# Nanobody substitutions against a teleost galectin

Target, a galectin from Teleostei: MLITINGQVKPNAKMFTVDFLRGKDIAFHFNPRFNEGGKQAIVRNHKMGDRWGKEERGIQTQFPFVPNTPFEMKILCTFNEFKVAVNNTQVLEFKHRIRELSQINRLSIYNDINLASVRAETLP

Starting nanobody (numbered sequentially along the chain): QVQLQESGGGLVQAGGSLRLSCAASGRTLSDYTVAWFRQTPGKEREFVAAIDWSDGSTLYADSVKGRLTISRGNAKNTVSLQMNVLKPDDTAVYYCAAERTSNNIYDLYWGQGTQVTVSS

Structure prediction before any mutation:
Amino acid sequence: MLITINGQVKPNAKMFTVDFLRGKDIAFHFNPRFNEGGKQAIVRNHKMGDRWGKEERGIQTQFPFVPNTPFEMKILCTFNEFKVAVNNTQVLEFKHRIRELSQINRLSIYNDINLASVRAETLP
Amino acid sequence: QVQLQESGGGLVQAGGSLRLSCAASGRTLSDYTVAWFRQTPGKEREFVAAIDWSDGSTLYADSVKGRLTISRGNAKNTVSLQMNVLKPDDTAVYYCAAERTSNNIYDLYWGQGTQVTVSS
Repeated sequence: MLITINGQVKPNAKMFTVDFLRGKDIAFHFNPRFNEGGKQAIVRNHKMGDRWGKEERGIQTQFPFVPNTPFEMKILCTFNEFKVAVNNTQVLEFKHRIRELSQINRLSIYNDINLASVRAETLP
Repeated sequence: QVQLQESGGGLVQAGGSLRLSCAASGRTLSDYTVAWFRQTPGKEREFVAAIDWSDGSTLYADSVKGRLTISRGNAKNTVSLQMNVLKPDDTAVYYCAAERTSNNIYDLYWGQGTQVTVSS
């Protein structure tokens, strides 16, 4: 499964969030933060049984989101992991913690982001 | 919370008909735009039809106009896709999806898909 998001971070954004859900659980929580103690970070986690797991924060590039600037983000769910690319550059991977991938059935996008389009694509 | 389940797929001869159903559990579809998509292996998904639940307005891909009809089902939690005069090119996995924006939250839900196979 491939999700393509065309969006724009709001002016003076604090954060935005993309969640992939399995029912009440969050299989992949993707949470860019624009000023966490004066630094930018992308926090990833899962949530199961109303409990957060261990945060992951490493990224393979510099922080890719610029406030008030349009971007294209692709999120690919493979058998082993989520892969996130912004403007055609891969930023991070998140290995699956919730492994019942066929039960992931919802995408939610919220906080300080304006959406131009969201396209859900399925690769063979 | 909304969960979507497609049904009504199967094997049919060319020229035949099938009726697909998309059922939501947990909530009604009254605030949603519901769409059917289809996918053949090795290709991107193709839009088939959509219905705005609130006013019943519909949209169809040119490739299916006149043969497929999307409608609200008998209950407020179902959407149907009536498929007539089926062709081998209609063979695909058919997915329903429902989307809305409420309280500045974008939500997209999708089902598991149902296989439609049209034999010549």

All structures and binding effects here are computed predictions, and experiments might show otherwise.

## Round 1

Within the binder, Asn104→Gly + Ile105→Lys + Leu108→Phe greatly decreases predicted affinity. In the starting CDR3 loop, Asn104 grazes the target, Ile105 rests on target Tyr110, and Leu108 pairs backbone to backbone with target Leu107. The variant has no reliable pose, so the cause is unclear.

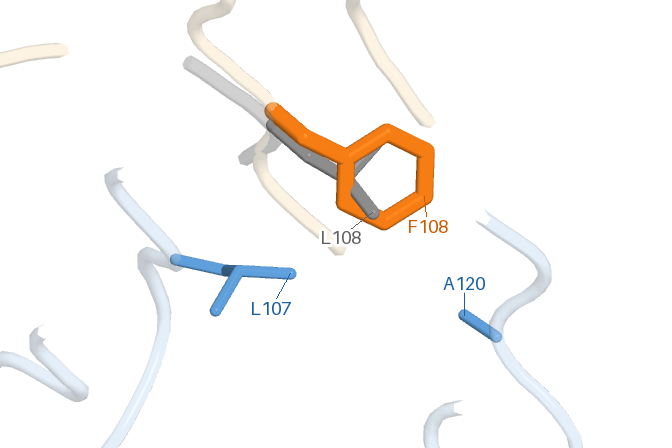
Leu108→Phe overlaid on the earlier pose, with the old side chain gray, the new one orange, and target Leu107 and Ala120 blue. Each close-up shows one of several predicted models, with close polar atoms joined by dashes; a bond that most other predictions lack is treated as absent in the text.

## Round 2

My read on Asn104→Asp + Tyr106→Phe + Leu108→Ile: a large loss in predicted affinity. Binder Tyr106 normally lies against hydrophobic target Ile109, Leu115 and Val118. Phenylalanine keeps the ring and isoleucine keeps leucine's size, yet no dependable complex emerges. The starting design stays.

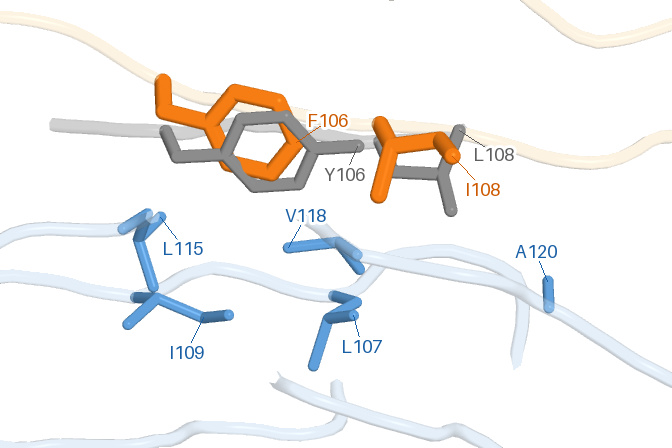
Tyr106→Phe + Leu108→Ile on the earlier pose, with target Leu107, Ile109, Leu115 and Val118.

## Round 3

Introduced into this binder, Tyr32→Phe + Ile105→Lys + Leu108→Phe is a predicted improvement for binding. Phe108 keeps the contacts with target Leu107, and its larger ring also reaches target Ala120. Lys105 still leans on target Tyr110, despite the like charge of target Arg106 nearby. Position 32, in CDR1, makes no stable contact either way.

Round 1 shares both CDR3 substitutions, which suggests that Gly104 hurts there, Phe32 helps here, or both. All three substitutions carry forward.

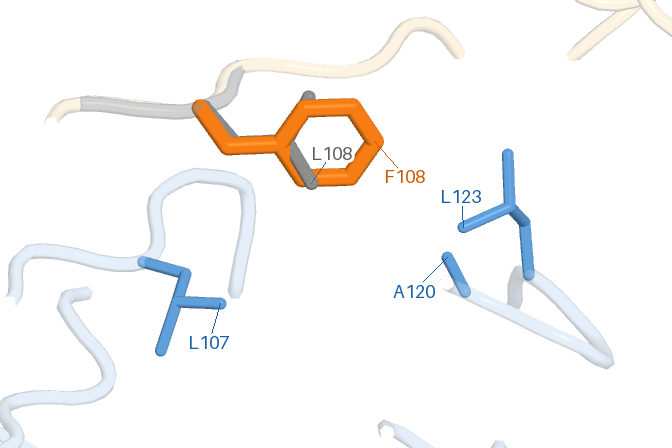
Leu108→Phe with target Leu107, Ala120 and Leu123.

## Round 4

With Thr33→Lys + Asp52→Asn + Trp53→Met present, the binder's hold is expected to tighten. None of these CDR1 and CDR2 positions steadily touches the target before or after, so contacts do not explain the gain. The binder's more positive charge may contribute. This becomes the best design so far.

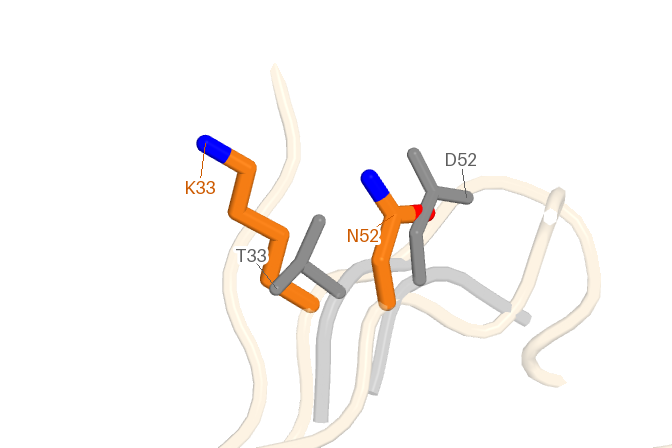
Thr33→Lys + Asp52→Asn, with no target residue near enough to draw.

## Round 5

With Lys105→Leu + Tyr106→Trp + Phe108→Leu, modelled association deteriorates sharply, and the binder cannot be placed reliably. Leu108 already fits in the starting design, so suspicion falls on the other two. Tryptophan may be too bulky where binder Tyr106 meets target Ile109, Leu115 and Val118.

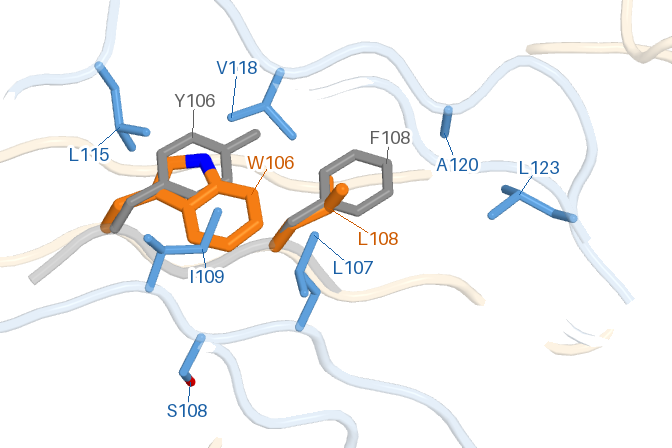
Tyr106→Trp + Phe108→Leu on the earlier pose, with target Leu107, Ile109, Leu115 and Val118.

## Round 6

The Asp107→Asn + Phe108→Val + Tyr109→Arg change greatly lowers computed affinity. Binder Asp107 normally forms a salt bridge with target Arg106 and a hydrogen bond with target Ser108, while binder Tyr109 lies against that same arginine and hydrogen-bonds to it. Removing the acid and adding a positive charge could turn attraction into repulsion, though there is no trustworthy pose to check.

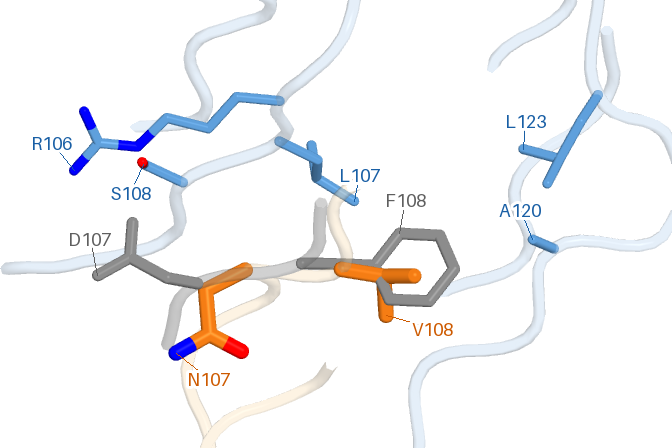
Phe108→Val + Asp107→Asn on the earlier pose, with target Arg106, Leu107 and Ser108.

## Round 7

My read on Tyr106→Gln + Asp107→Asn + Phe108→Leu: a steep drop in predicted affinity. No clear binding mode remains. Polar glutamine probably suits the hydrophobic patch around target Leu115 poorly, and neutral asparagine cannot form the salt bridge to target Arg106.

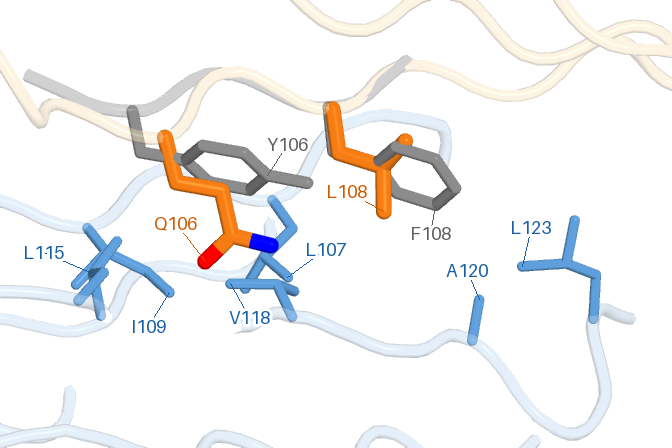
Tyr106→Gln + Phe108→Leu on the earlier pose, with target Leu107, Ile109, Leu115 and Val118.

## Round 8

Introduced together, Asn104→Gly + Tyr106→Arg + Tyr109→Met is a major setback for predicted binding. Here a pose survives. Binder Arg106 keeps the backbone hydrogen bond to target Ile109 but packs only against target Leu115. Binder Met109 touches target Arg106 without tyrosine's hydrogen bond, and Gly104 stays peripheral.

Nearby, binder Asp107 loses its salt bridge, Phe108 trades target Ala120 for Leu115, and framework Arg45 meets the like charge of target Arg119. Keeping the backbone bond appears insufficient when the surrounding side chains fit less well.

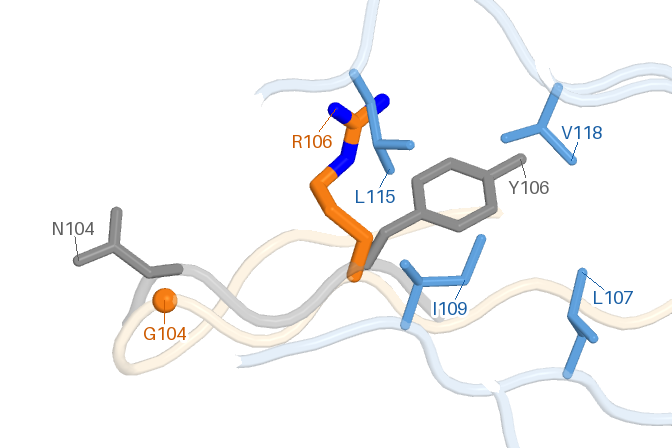
Tyr106→Arg + Asn104→Gly with target Leu107, Ile109, Leu115 and Val118.

## Round 9

With Ser102→Pro + Lys105→Ile + Phe108→Arg in place, the binder's hold is expected to loosen greatly. No convincing pose results. Arginine brings a charge to where binder Phe108 covers nonpolar target Leu107 and Ala120, a plausible mismatch. Binder Ser102 has no lasting contact, but proline could distort CDR3.

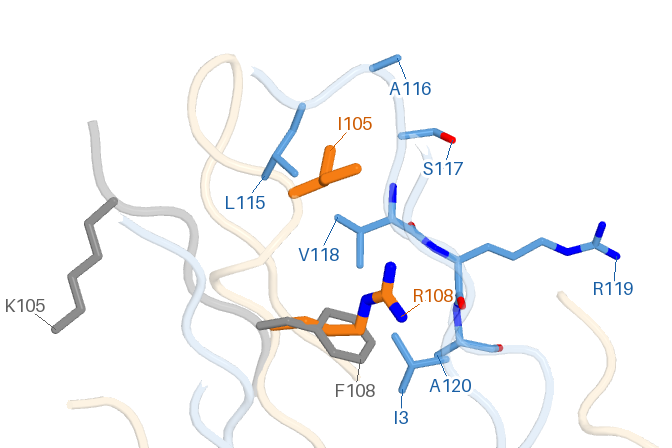
Phe108→Arg + Lys105→Ile on the earlier pose, with target Leu115, Val118, Arg119 and Ala120.

## Round 10

With Asp55→Asn + Glu99→Asn + Phe108→Leu, modelled association improves. Leu108 keeps the backbone bond and packing with target Leu107 but gives up target Ala120, so that extra contact seems dispensable. Positions 55 (CDR2) and 99 (CDR3) have no steady contacts in either form, leaving the gain unexplained by contacts. As in round 4, the binder sheds negative charge. All three substitutions enter the best design so far.

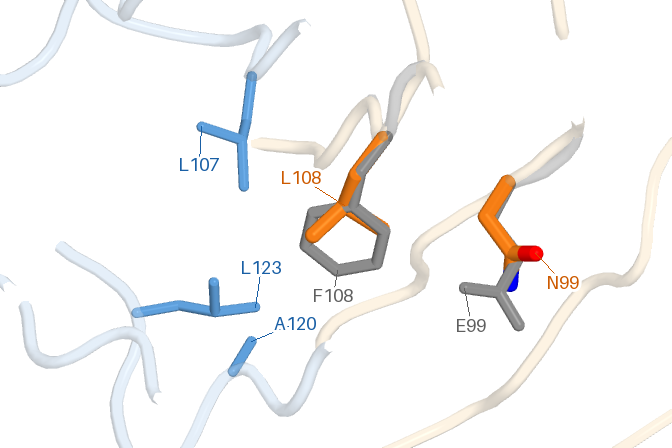
Phe108→Leu + Glu99→Asn with target Leu107, Ala120 and Leu123.

## Round 11

Within the binder, Asn52→Asp + Met53→Trp + Lys105→Ile decreases predicted affinity. All three restore starting residues. Ile105 still touches target Tyr110 and removes the like charge beside target Arg106, while positions 52 and 53 stay out of steady contact. The contacts therefore offer no explanation, although the result fits a preference for a more positive binder.

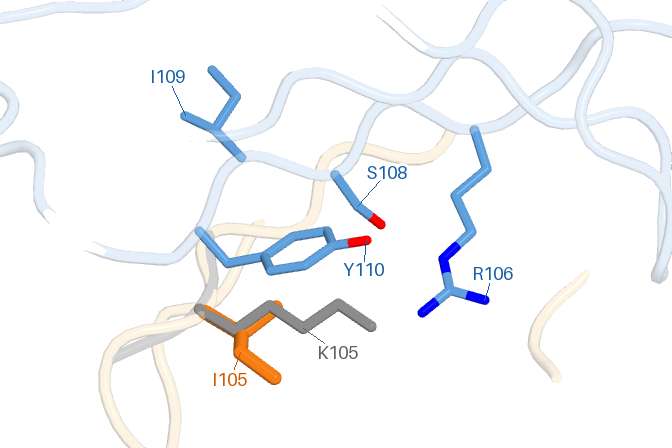
Lys105→Ile with target Arg106, Ser108, Ile109 and Tyr110.

## Round 12

My read on Asn104→Lys + Tyr106→Phe + Leu108→Val: a large loss in computed affinity. Phe106 reproduces tyrosine's contacts, and Lys104 only brushes the target. Val108 keeps its backbone bond to target Leu107 but no longer packs against it.

In the framework, Trp110 loses its packing with target Ile104 and Leu123, and Tyr95 loses its hydrogen bond to target Pro124. Valine may be too short here, though its effect is not isolated.

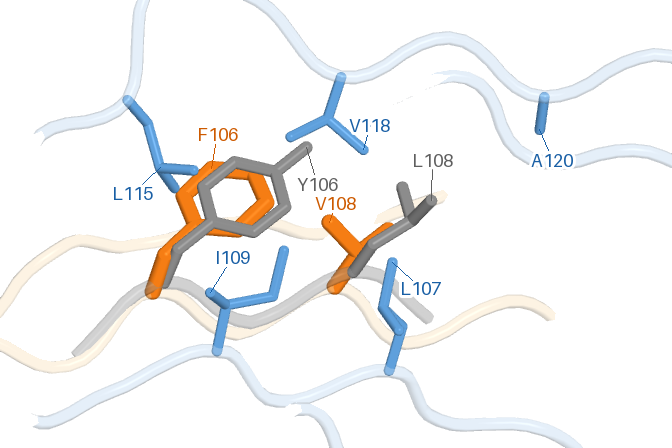
Tyr106→Phe + Leu108→Val with target Leu107, Ile109, Leu115 and Val118.

## Round 13

Introduced into this binder, Tyr106→Gly + Asp107→Thr + Tyr109→Gln is a severe setback for predicted binding. The variant finds no settled position. It lacks the ring that covers target Ile109, Leu115 and Val118, as well as the acid and ring that hold target Arg106, so both sites probably suffer.

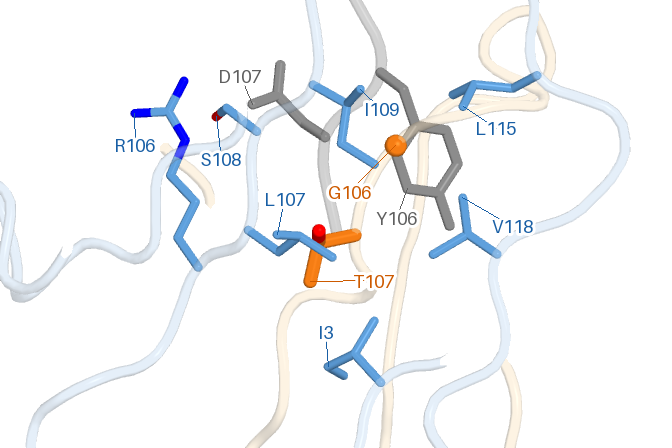
Tyr106→Gly + Asp107→Thr on the earlier pose, with target Arg106, Ser108, Ile109 and Leu115.

## Round 14

Given Asn104→Thr + Tyr106→Val + Asp107→Trp, the binder's hold is predicted to loosen markedly. With no reliable complex, I can only infer why. Valine has less reach than tyrosine across the hydrophobic patch, and tryptophan puts uncharged bulk where aspartate pairs with target Arg106.

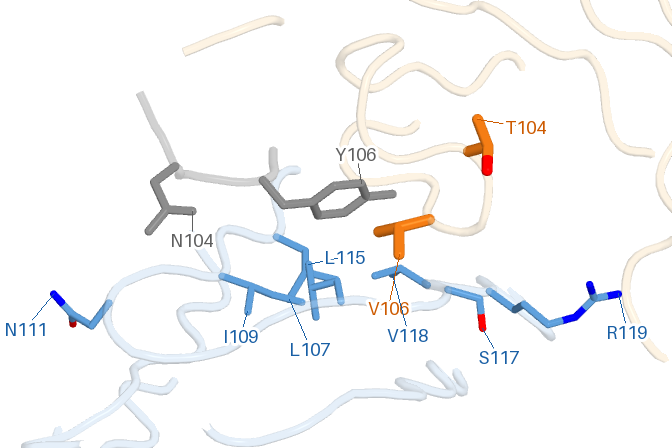
Tyr106→Val + Asn104→Thr on the earlier pose, with target Ile109, Asn111, Leu115 and Val118.

## Round 15

With Tyr106→Arg + Asp107→Trp + Leu108→Ile, modelled association deteriorates badly, and the pose becomes uncertain. Arginine at binder position 106 shows reduced packing in round 8, and here the acid facing target Arg106 is gone too. Isoleucine, branched near the backbone like valine, may also fit target Leu107 less well.

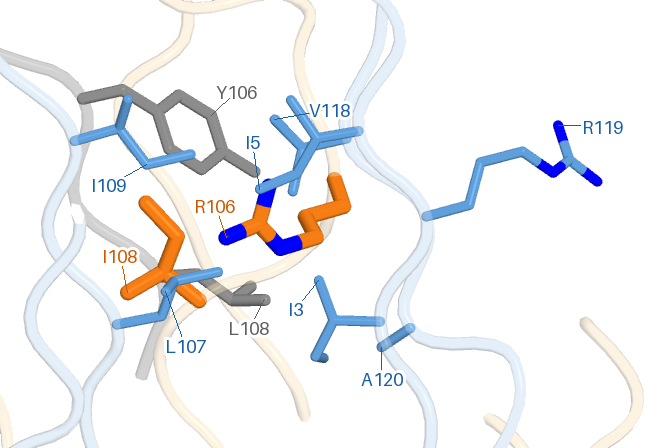
Tyr106→Arg + Leu108→Ile on the earlier pose, with target Leu107, Ile109, Val118 and Ala120.

## Round 16

The Asn104→Thr + Asp107→Gly + Leu108→Val change greatly reduces predicted affinity. Binder Tyr106 and Tyr109 remain, yet cannot secure a pose. Glycine has no side chain to offer target Arg106 or Ser108, and valine may again fall short of target Leu107.

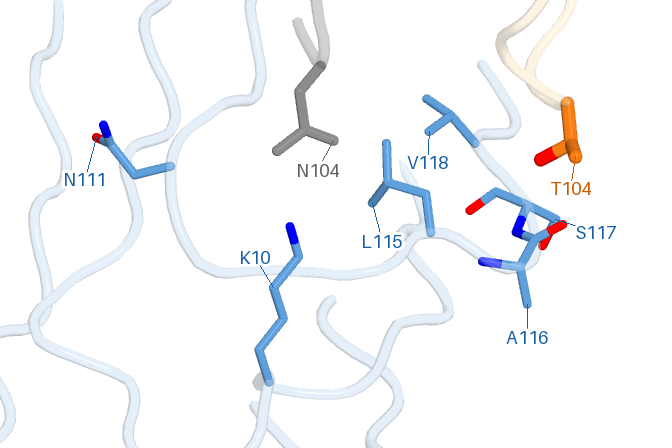
Asn104→Thr on the earlier pose, with target Lys10, Asn111 and Leu115.

## Round 17

My read on Lys105→Gln + Tyr106→Gly + Leu108→Trp: a heavy loss in modelled affinity. No credible arrangement emerges. Glycine removes the side chain covering target Ile109, Leu115 and Val118 and may make the paired backbone too flexible. A larger ring at binder position 108 does not compensate.

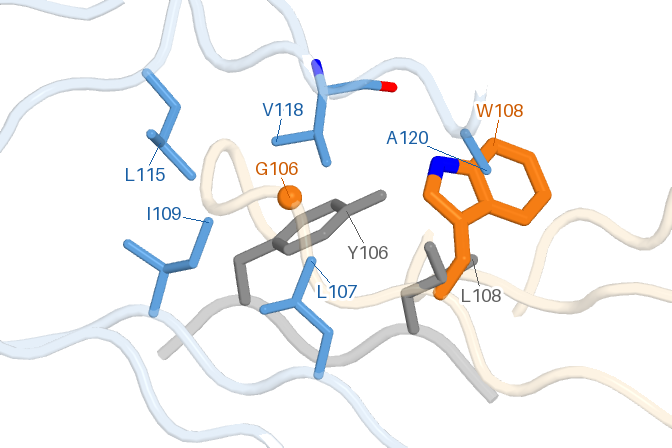
Tyr106→Gly + Leu108→Trp on the earlier pose, with target Leu107, Ile109, Leu115 and Val118.

## Round 18

Introduced together, Lys105→Ala + Leu108→Trp + Tyr109→Leu is a large setback for predicted binding, leaving the binder's placement unresolved. Alanine offers target Tyr110 less surface, tryptophan may crowd target Leu107, and leucine's side chain cannot hydrogen-bond to target Arg106. Any of these could contribute.

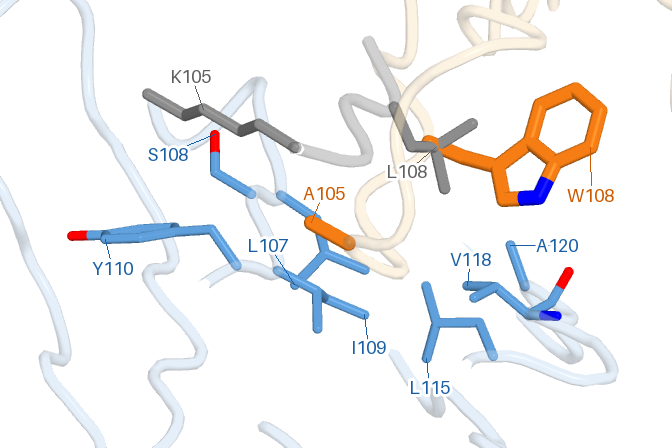
Leu108→Trp + Lys105→Ala on the earlier pose, with target Leu107, Tyr110 and Ala120.

## What the predictions favor

The best design overall comes from round 10, with a confidently modelled interface and far better predicted binding than the start. It carries Tyr32→Phe + Thr33→Lys + Asp52→Asn + Trp53→Met + Asp55→Asn + Glu99→Asn + Ile105→Lys.

Final sequence: QVQLQESGGGLVQAGGSLRLSCAASGRTLSDFKVAWFRQTPGKEREFVAAINMSNGSTLYADSVKGRLTISRGNAKNTVSLQMNVLKPDDTAVYYCAANRTSNNKYDLYWGQGTQVTVSS

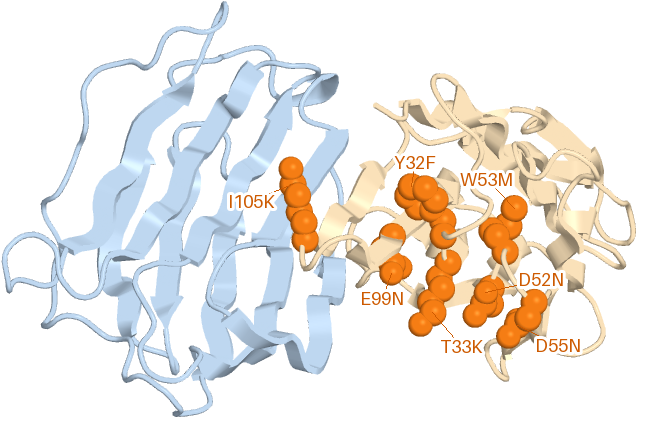
The final complex, with the target pale blue, the binder pale orange, and side chains that differ from the start as orange spheres.

The predictions favor a binder that runs alongside a target strand, with binder residues 106, 108 and 110 forming backbone hydrogen bonds to target Ile109, Leu107 and Asn105, respectively. Their side chains supply hydrophobic packing: tyrosine at 106, leucine or phenylalanine at 108, and the broadly contacting framework Trp110. Between them, binder Asp107 and Tyr109 hold target Arg106 with an acid and a hydrogen-bonding ring. Framework Arg45, Tyr95 and Gln112 add hydrogen bonds to the target backbone, although they, like Trp110, are never varied.

Every variant that alters binder position 106, 107 or 109 has much weaker predicted binding, always alongside other substitutions, so these residues are best kept. At position 108, valine, isoleucine, arginine and tryptophan likewise appear only in losing designs. Outside this core, the predictions favor combinations with fewer acids and with lysine at 33 and 105. That charge preference is an inference, and it does not extend to removing Asp107 or placing arginine at binder position 106, 108 or 109.